Editing a nanobody against a bacterial PH domain-containing protein

The target, a PH domain-containing protein from Betaproteobacteria: MESVAQQLEQMIPKSLGDIIVTNRDQVKAYLTTDAEIEALKGAVPIQPVKGELSDWAFITFFLTKKGLPMIYLTGFNAAERSSWMTSLVVAIDGDAVATTSGSVYKLKGDKSEVLDLPYICATLNGWGVGRMLGVPPFFF

The starting nanobody: QVQLVESGGGLVQAGGSLRLSCAASGSNFKYAVMGWYRQAPGKQRELVAAINSGGNAIYADSVKGRFTLSRDNAKNTVYLQMNSLKPEDTAVYYCNVRARYSYWGQGTQVTVSS

Here is the predicted structure of the unmutated complex.
Amino acid sequence: MESVAQQLEQMIPKSLGDIIVTNRDQVKAYLTTDAEIEALKGAVPIQPVKGELSDWAFITFFLTKKGLPMIYLTGFNAAERSSWMTSLVVAIDGDAVATTSGSVYKLKGDKSEVLDLPYICATLNGWGVGRMLGVPPFFF
Amino acid sequence: QVQLVESGGGLVQAGGSLRLSCAASGSNFKYAVMGWYRQAPGKQRELVAAINSGGNAIYADSVKGRFTLSRDNAKNTVYLQMNSLKPEDTAVYYCNVRARYSYWGQGTQVTVSS
């Protein structure tokens, strides 16, 4: 049995699966699978990139009732000196990634499984979807 | 080259106050979760308080109403105001910054005498 202090610490996510606490039966969070990446392969518009992201990873919030994977690209944007999370990914072509906002991003270096989890939670809350997805109330 | 510099610890009588500061350098921690843990001799390290980028804080039940956590993003600094101190608050207090990585300070001793 965990102490009261350890239970309080669990409100601060330590893994991607910990991002979803209140809606675990409706939303799953995980690193985007190879099958999901393959399904997104397609043409990316040739245009100036909005950003180059290092330590990048694709993450999925899967809506279990709809069978719908919501796929995002996260990483570090050196030009902005900040962690970054894109809008929904719509196409991937090599190191080029297109998103629903119409922006194109470039992947720099190797993918990372180390994520900026507080940034992701804060961003989801700032987008107005934090409660719906079930992120910890600490981030509202 | 991230560094966390803690200050404000020391010896104080029961009922007194201390203010701990933790200044972060080497990166921008605007979106990080910042906070304090403590460890008394023979005990496990425990979360004292944590604060998100928007200023929402959580506290261990043992310190609620006595401790207040705040942050100054312009100075990349987190503060713990500790009031109504008790001997059981005696511990080494560690600053923690959680972003892509979890960063820890060296610790600062707080000793509350009866």

Numbering runs sequentially along each chain, not by an antibody scheme. The site includes a helical stretch around target L8, E9 and I12, the segment from V114 to Y119, and a tail containing F138 and F139. The binder reaches it with all three CDR loops and part of its framework.

Every structure and outcome here is a computed prediction, not a laboratory measurement. Edits are always in the binder, and each variant is compared with the baseline, the best design so far.

Variant 1 makes R98→Y and A99→S in CDR3. R98 forms a salt bridge with target E9 and lies against I12, near the like-charged K14; A99 grazes target L115 to P118. Where is this variant predicted to rank?

Result: Below the baseline. The pose shifts. Y98 meets target L8, I12 and P118 and hydrogen-bonds to E9, while S99 hydrogen-bonds to D116. A neutral hydrogen bond may be a poor substitute for the charge pair.

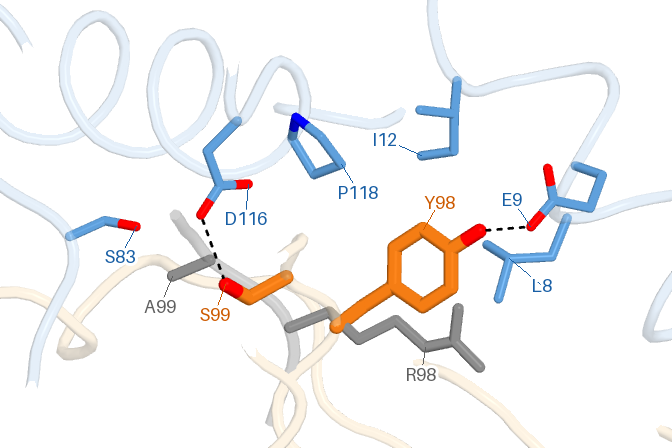
R98→Y and A99→S near target E9, I12 and D116, with the old binder laid onto the new pose, old side chains gray, new ones orange and target residues blue. Here and below, any dashes link polar atoms that lie close in one sampled model; the text goes by what most predictions agree on, which may be fewer bonds.

Variant 2 makes N56→K in CDR2 and R100→H in CDR3. N56 brushes target F138 and F140. R100 lies along target D55, V114 and D116, hydrogen-bonding to the backbone of D55 and V114. Is this a poorer predicted binder?

Result: Yes, a poorer one. K56 bonds to the target's P137 backbone and rests on F138. H100 keeps the V114 bond but loses D55, perhaps because histidine lacks arginine's reach.

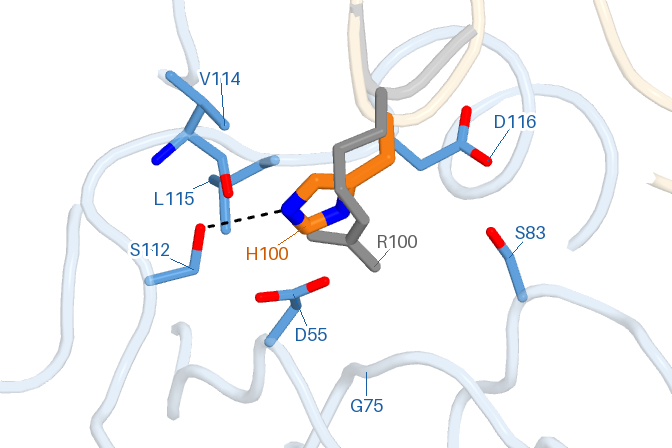
R100→H beside target D55, V114, L115 and D116.

Variant 3 makes Y31→N in CDR1 and A99→P. Y31 rests against target Y119, and A99 skims the stretch around D116. Do the predictions advise avoiding this pair?

Result: Yes, predicted binding drops sharply. N31 still meets target Y119, and P99 stays at the interface's edge. Losing an aromatic ring or constraining CDR3 could be responsible, but the contacts hardly change.

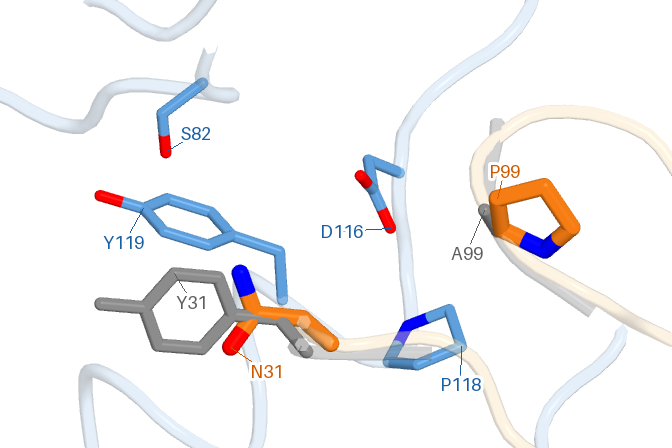
Y31→N and A99→P near target D116, P118 and Y119.

Variant 4 makes R98→Y and R100→V, replacing the arginines that engage target E9 and the D55 and V114 backbone. Is predicted binding up, down or flat?

Result: Far down. The model cannot place the binder reliably, so there are no new contacts to interpret. Removing both arginines plausibly leaves CDR3 without its polar anchors.

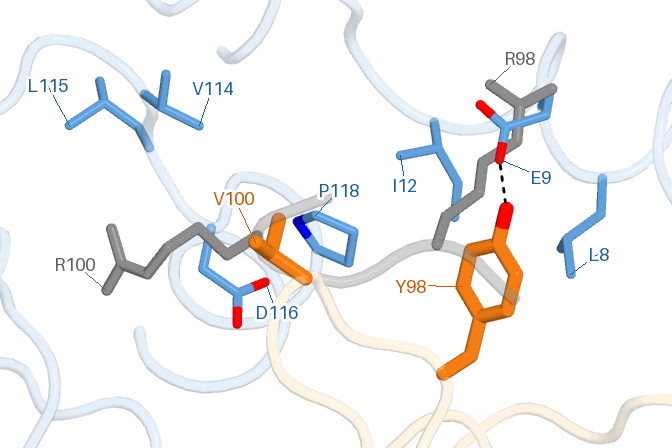
R98→Y and R100→V with target E9, I12, V114 and D116.

Variant 5 makes N28→Q in CDR1 and R100→I. N28 only brushes target R81, while R100 bonds to the D55 and V114 backbone. Is this a better predicted binder?

Result: No, a poorer one. Q28 finds no consistent partner. I100 sits against target V114, L115 and D116, but its hydrocarbon side chain cannot donate hydrogen bonds, a likely cost.

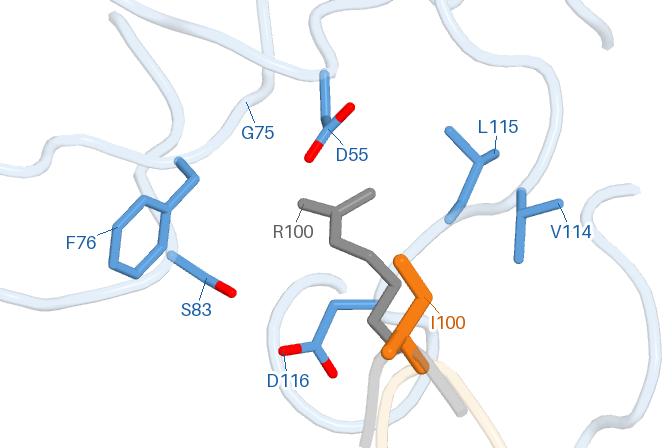
R100→I beside target D55, V114, L115 and D116.

Variant 6 makes Y31→P and A99→R. Y31 leans on target Y119, and A99 lightly touches L115 to P118. How should it rank in predicted binding?

Result: Far below the baseline. R99 gains a salt bridge to target D116 and a hydrogen bond to S83, but P31 loses Y119 and merely grazes P118. The lost ring contact or the strain of a proline may outweigh the new charge pair.

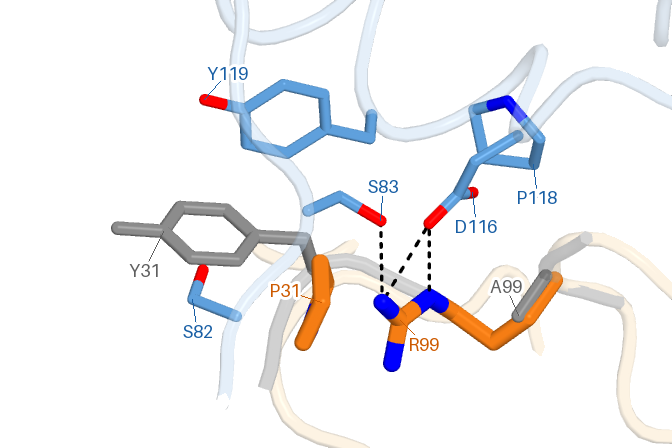
Y31→P and A99→R near target S83, D116, P118 and Y119.

Variant 7 makes N52→S in CDR2 and A99→S. N52 lies against target F138 and hydrogen-bonds to its backbone; A99 has only glancing contacts around D116. Is this a poorer predicted binder?

Result: No, it is a better one, and both edits enter the baseline. S52 keeps the backbone bond and now meets target F139 as well. Binder N56 gains a bond to the P137 backbone, binder I58 reaches M11, and S99 remains peripheral. The smaller serine may let CDR2 settle closer to the tail, though neither edit is tested alone.

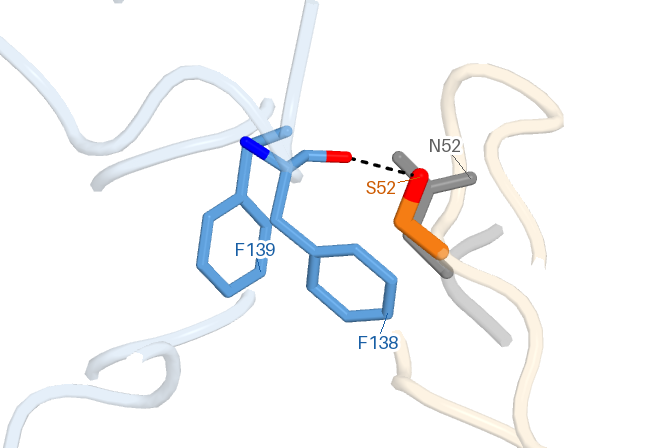
N52→S beside target F138 and F139.

Variant 8 makes R98→T and R100→L. R98 pairs with target E9, while R100 lies along V114 to D116 and bonds to the D55 and V114 backbone. Should these edits be avoided?

Result: Yes, predicted binding falls steeply. The pose moves, T98 scarcely reaches the target's helix, and L100 touches V114 and D116 without hydrogen bonds. As in variant 4, neutral replacements seem unable to hold CDR3 in place.

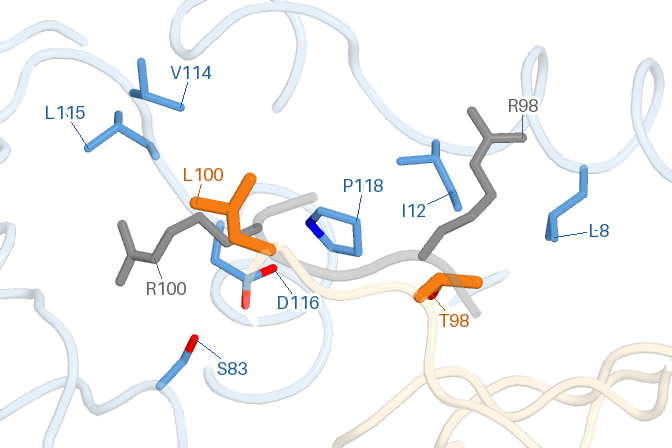
R98→T and R100→L near target L8, I12, V114 and D116.

Variant 9 makes S52→D and I58→R in CDR2. S52 meets target F138 and F139, bonding to the F138 backbone, and I58 nestles against V4 and M11. Does predicted binding go up, go down or stay flat?

Result: Down. D52 bonds to the target's F139 and F140 backbone, and R58 moves to L8 and F140, also bonding to the latter's backbone. Binder V33, L47 and A50 each lose a nonpolar contact. Charged side chains probably suit this oily surface poorly, despite their hydrogen bonds.

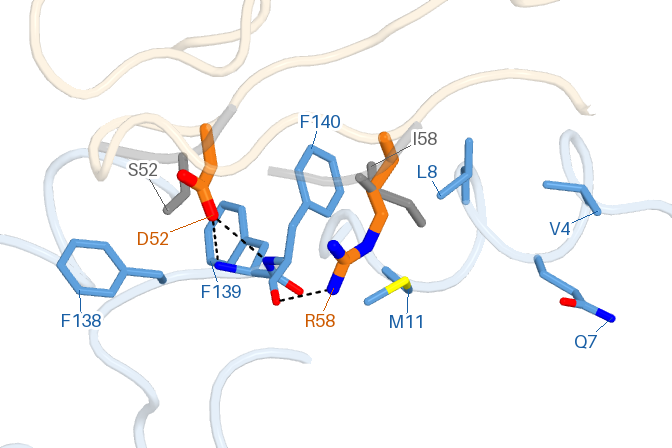
S52→D and I58→R among target V4, L8, M11 and F138 to F140.

Variant 10 makes R98→Y and S102→E in CDR3. R98 holds the salt bridge to target E9, and S102 has no regular contact. Is this version predicted to bind better?

Result: No, much worse. Y98 again hydrogen-bonds to target E9, while E102 finds no partner. The binder shifts, parting its Y31 from Y119 and its V33 from I12. The arginine may help set the position of the whole interface.

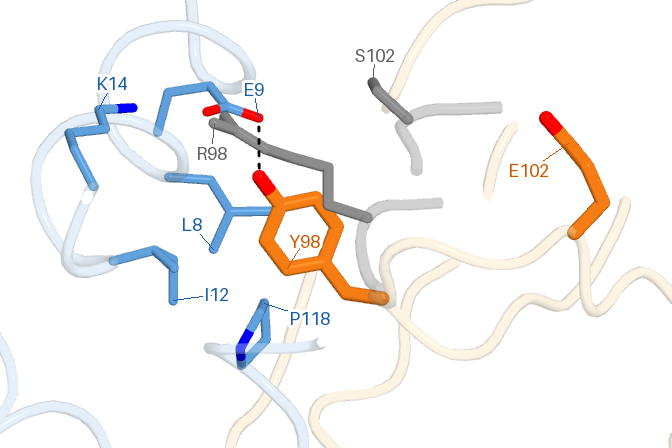
R98→Y and S102→E with target L8, E9, I12, K14 and P118.

Variant 11 makes S27→P in CDR1 and N56→D. S27 skims target F76 and R81. N56 rests on target F138 and hydrogen-bonds to the backbone of P137, F138 and F140. Where does the prediction place it?

Result: Far below the baseline. The pose changes, P27 brushes target E80, S82 and W84, and D56 loses its hydrogen bonds. Aspartate cannot donate to backbone carbonyls as asparagine can, which may explain the loss, although the proline could contribute.

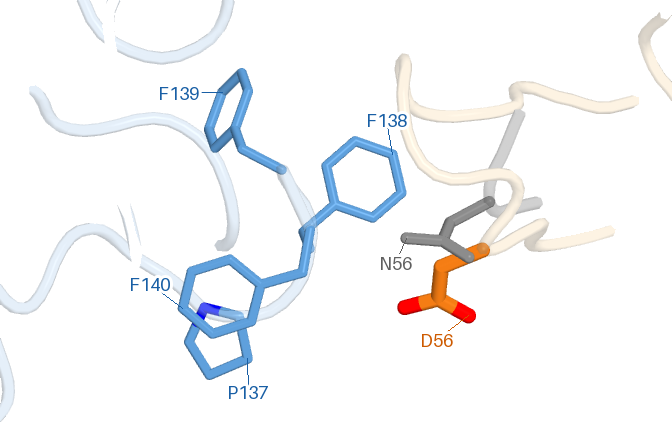
N56→D beside target P137 to F140.

Variant 12 makes G26→L in CDR1 and S53→R in CDR2. G26 just reaches target R81, and S53 grazes A122 and F139. Is this a poorer predicted binder?

Result: Yes, by a wide margin. Neither new side chain keeps a target contact, and binder N28 loses its backbone hydrogen bond with R81. The loops may need small residues here to hold their shape.

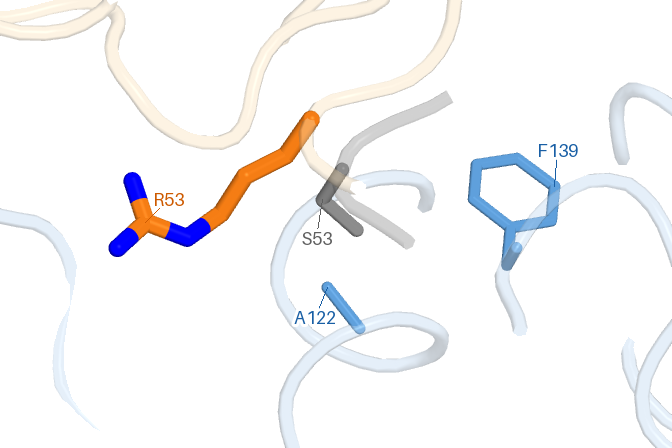
S53→R near target A122 and F139.

Variant 13 makes S27→I and F29→L in CDR1. S27 lightly touches target F76 and R81, while F29 has no lasting contact. Should this pair be avoided?

Result: No, it boosts predicted binding, and both edits join the baseline. I27 only brushes target R81, L29 stays out of contact, and binder N28 loses its backbone bond with R81, as in variant 12. The contacts do not explain the gain; a change in CDR1's own shape is one possibility.

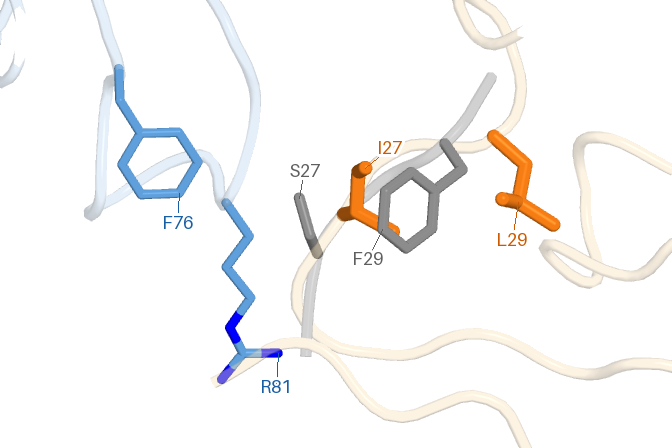
S27→I and F29→L with target F76 and R81.

Variant 14 makes A50→L in CDR2 and the reversion S99→A. A50 sits against target L8, and S99 skims D116 and P118. Up, down or flat for predicted binding?

Result: Down. L50 meets target I12 instead of L8, and binder L47 and I58 both lose V4, while A99 remains marginal. Leucine may be too bulky to let this face lie flat on the helix.

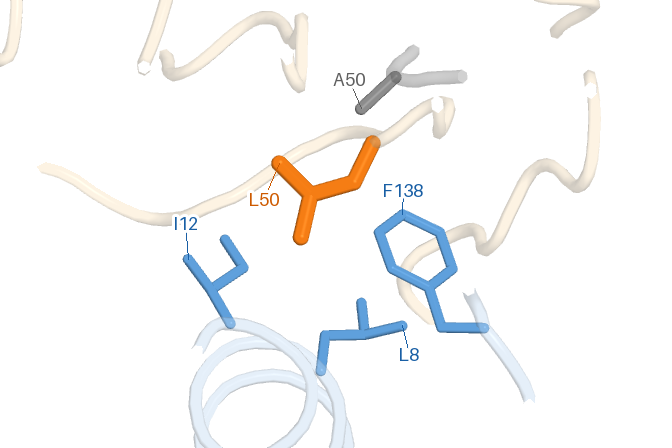
A50→L among target L8, I12 and F138.

Variant 15 makes the reversions I27→S and S52→N. I27 grazes target R81; S52 touches F138 and F139 and bonds to the F138 backbone. Is this the better predicted binder?

Result: No, it is far poorer. S27 has no stable contact. N52 keeps the bond but loses target F139, while binder L47 leaves V4 and A5 and binder A50 leaves L8. This fits a preference for serine at 52, though position 27 may share the effect.

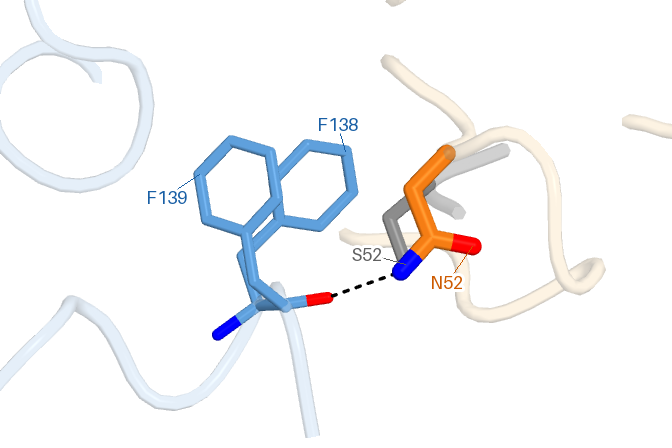
S52→N beside target F138 and F139.

Variant 16 makes R98→Y and S99→G. R98 pairs with target E9 and lies against I12, and S99 brushes D116 and P118. What rank is expected?

Result: Far below the baseline. Y98 covers target L8, I12 and P118 but makes no bond to E9, and G99 stays peripheral. Binder R100 trades its bond to the D55 backbone for a salt bridge with that residue. Losing E9 is a likely cost, and glycine may also loosen the loop.

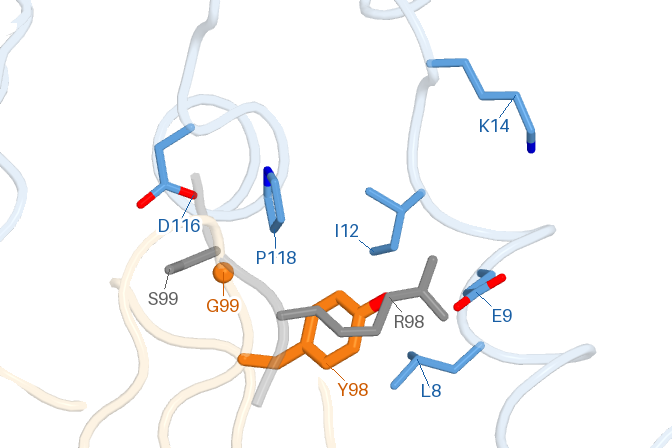
R98→Y and S99→G near target E9, I12, D116 and P118.

Variant 17 makes Y31→N and S52→N. Y31 lies against target Y119 and A122, and S52 against F138 and F139. Is binding predicted to be poorer?

Result: Yes, much poorer. N31 keeps the same neighbors with a smaller side chain. N52 again loses target F139, and binder N56 loses its bonds to the P137 and F138 backbone. Asparagine at 52 may hold CDR2 away from the tail, but Y31→N also appeared in a large drop in variant 3.

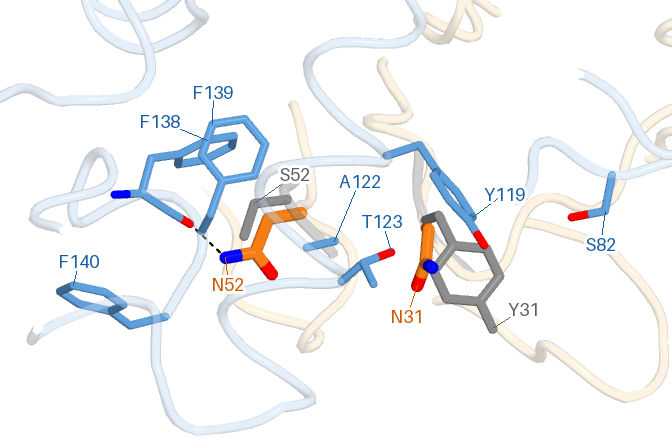
Y31→N and S52→N with target Y119, A122, F138 and F139.

Variant 18 makes A50→L and S99→G. A50 touches target L8, and S99 only skims D116 and P118. Do the predictions argue against these edits?

Result: Yes, modelled binding drops heavily. L50 only grazes target I12 and F138, binder L47 and I58 again lose V4, and binder Y31 loses A122. G99 makes only faint contacts. The drop is larger than in variant 14, which differs only in having alanine at 99, so glycine's flexibility probably adds a cost.

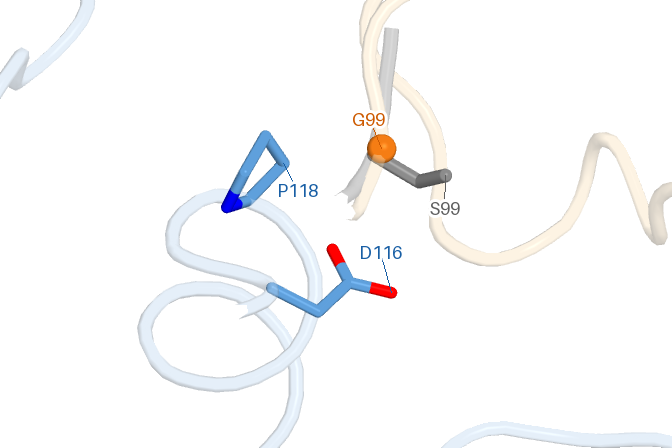
S99→G beside target D116 and P118.

The best design overall is variant 13, which carries S27→I, F29→L, N52→S and A99→S. It is predicted to bind far better than the starting nanobody, with a confidently modelled interface.

Its sequence: QVQLVESGGGLVQAGGSLRLSCAASGINLKYAVMGWYRQAPGKQRELVAAISSGGNAIYADSVKGRFTLSRDNAKNTVYLQMNSLKPEDTAVYYCNVRSRYSYWGQGTQVTVSS

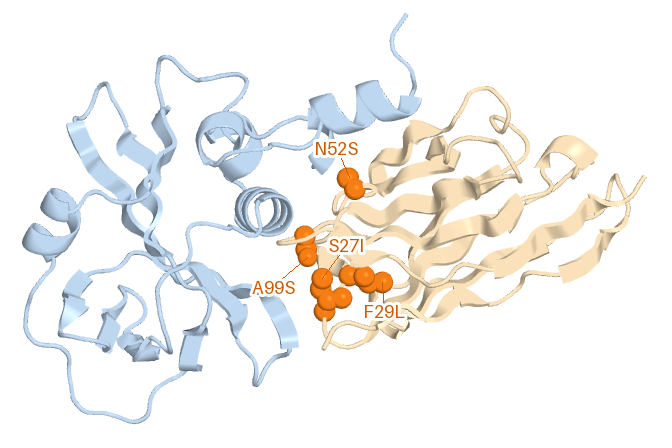
The whole final complex, with the target pale blue, the binder pale orange and side chains that differ from the start as orange spheres.

Because edits came in pairs, the preferences at single positions are inferences. The predictions favor a close nonpolar fit to the target's helix and aromatic tail: binder L47, a small A50 and I58 against V4, A5, L8 and M11, and binder V33 against I12, P118, F138 and F139. In CDR2, they favor a small serine at 52 and a hydrogen-bond donor such as asparagine at 56, both engaging the tail's backbone.

They also favor two long, positive side chains in CDR3: R98 to pair with target E9, and R100 to bond to the backbone of D55 and V114. Binder Y101 adds contact with V114, and the ring of binder Y31 suits target Y119 and A122. I27, L29 and S99 belong to the favored design despite little direct contact.

The predictions disfavor variants that replace either arginine or Y31, add bulk at 50 or at 26 and 53 together, put charges at 52 and 58 together, or place aspartate at 56 or glycine at 99. Every variant that introduces a loop proline also fares badly, and new hydrogen bonds or salt bridges are no guarantee of better predicted binding when existing contacts are lost.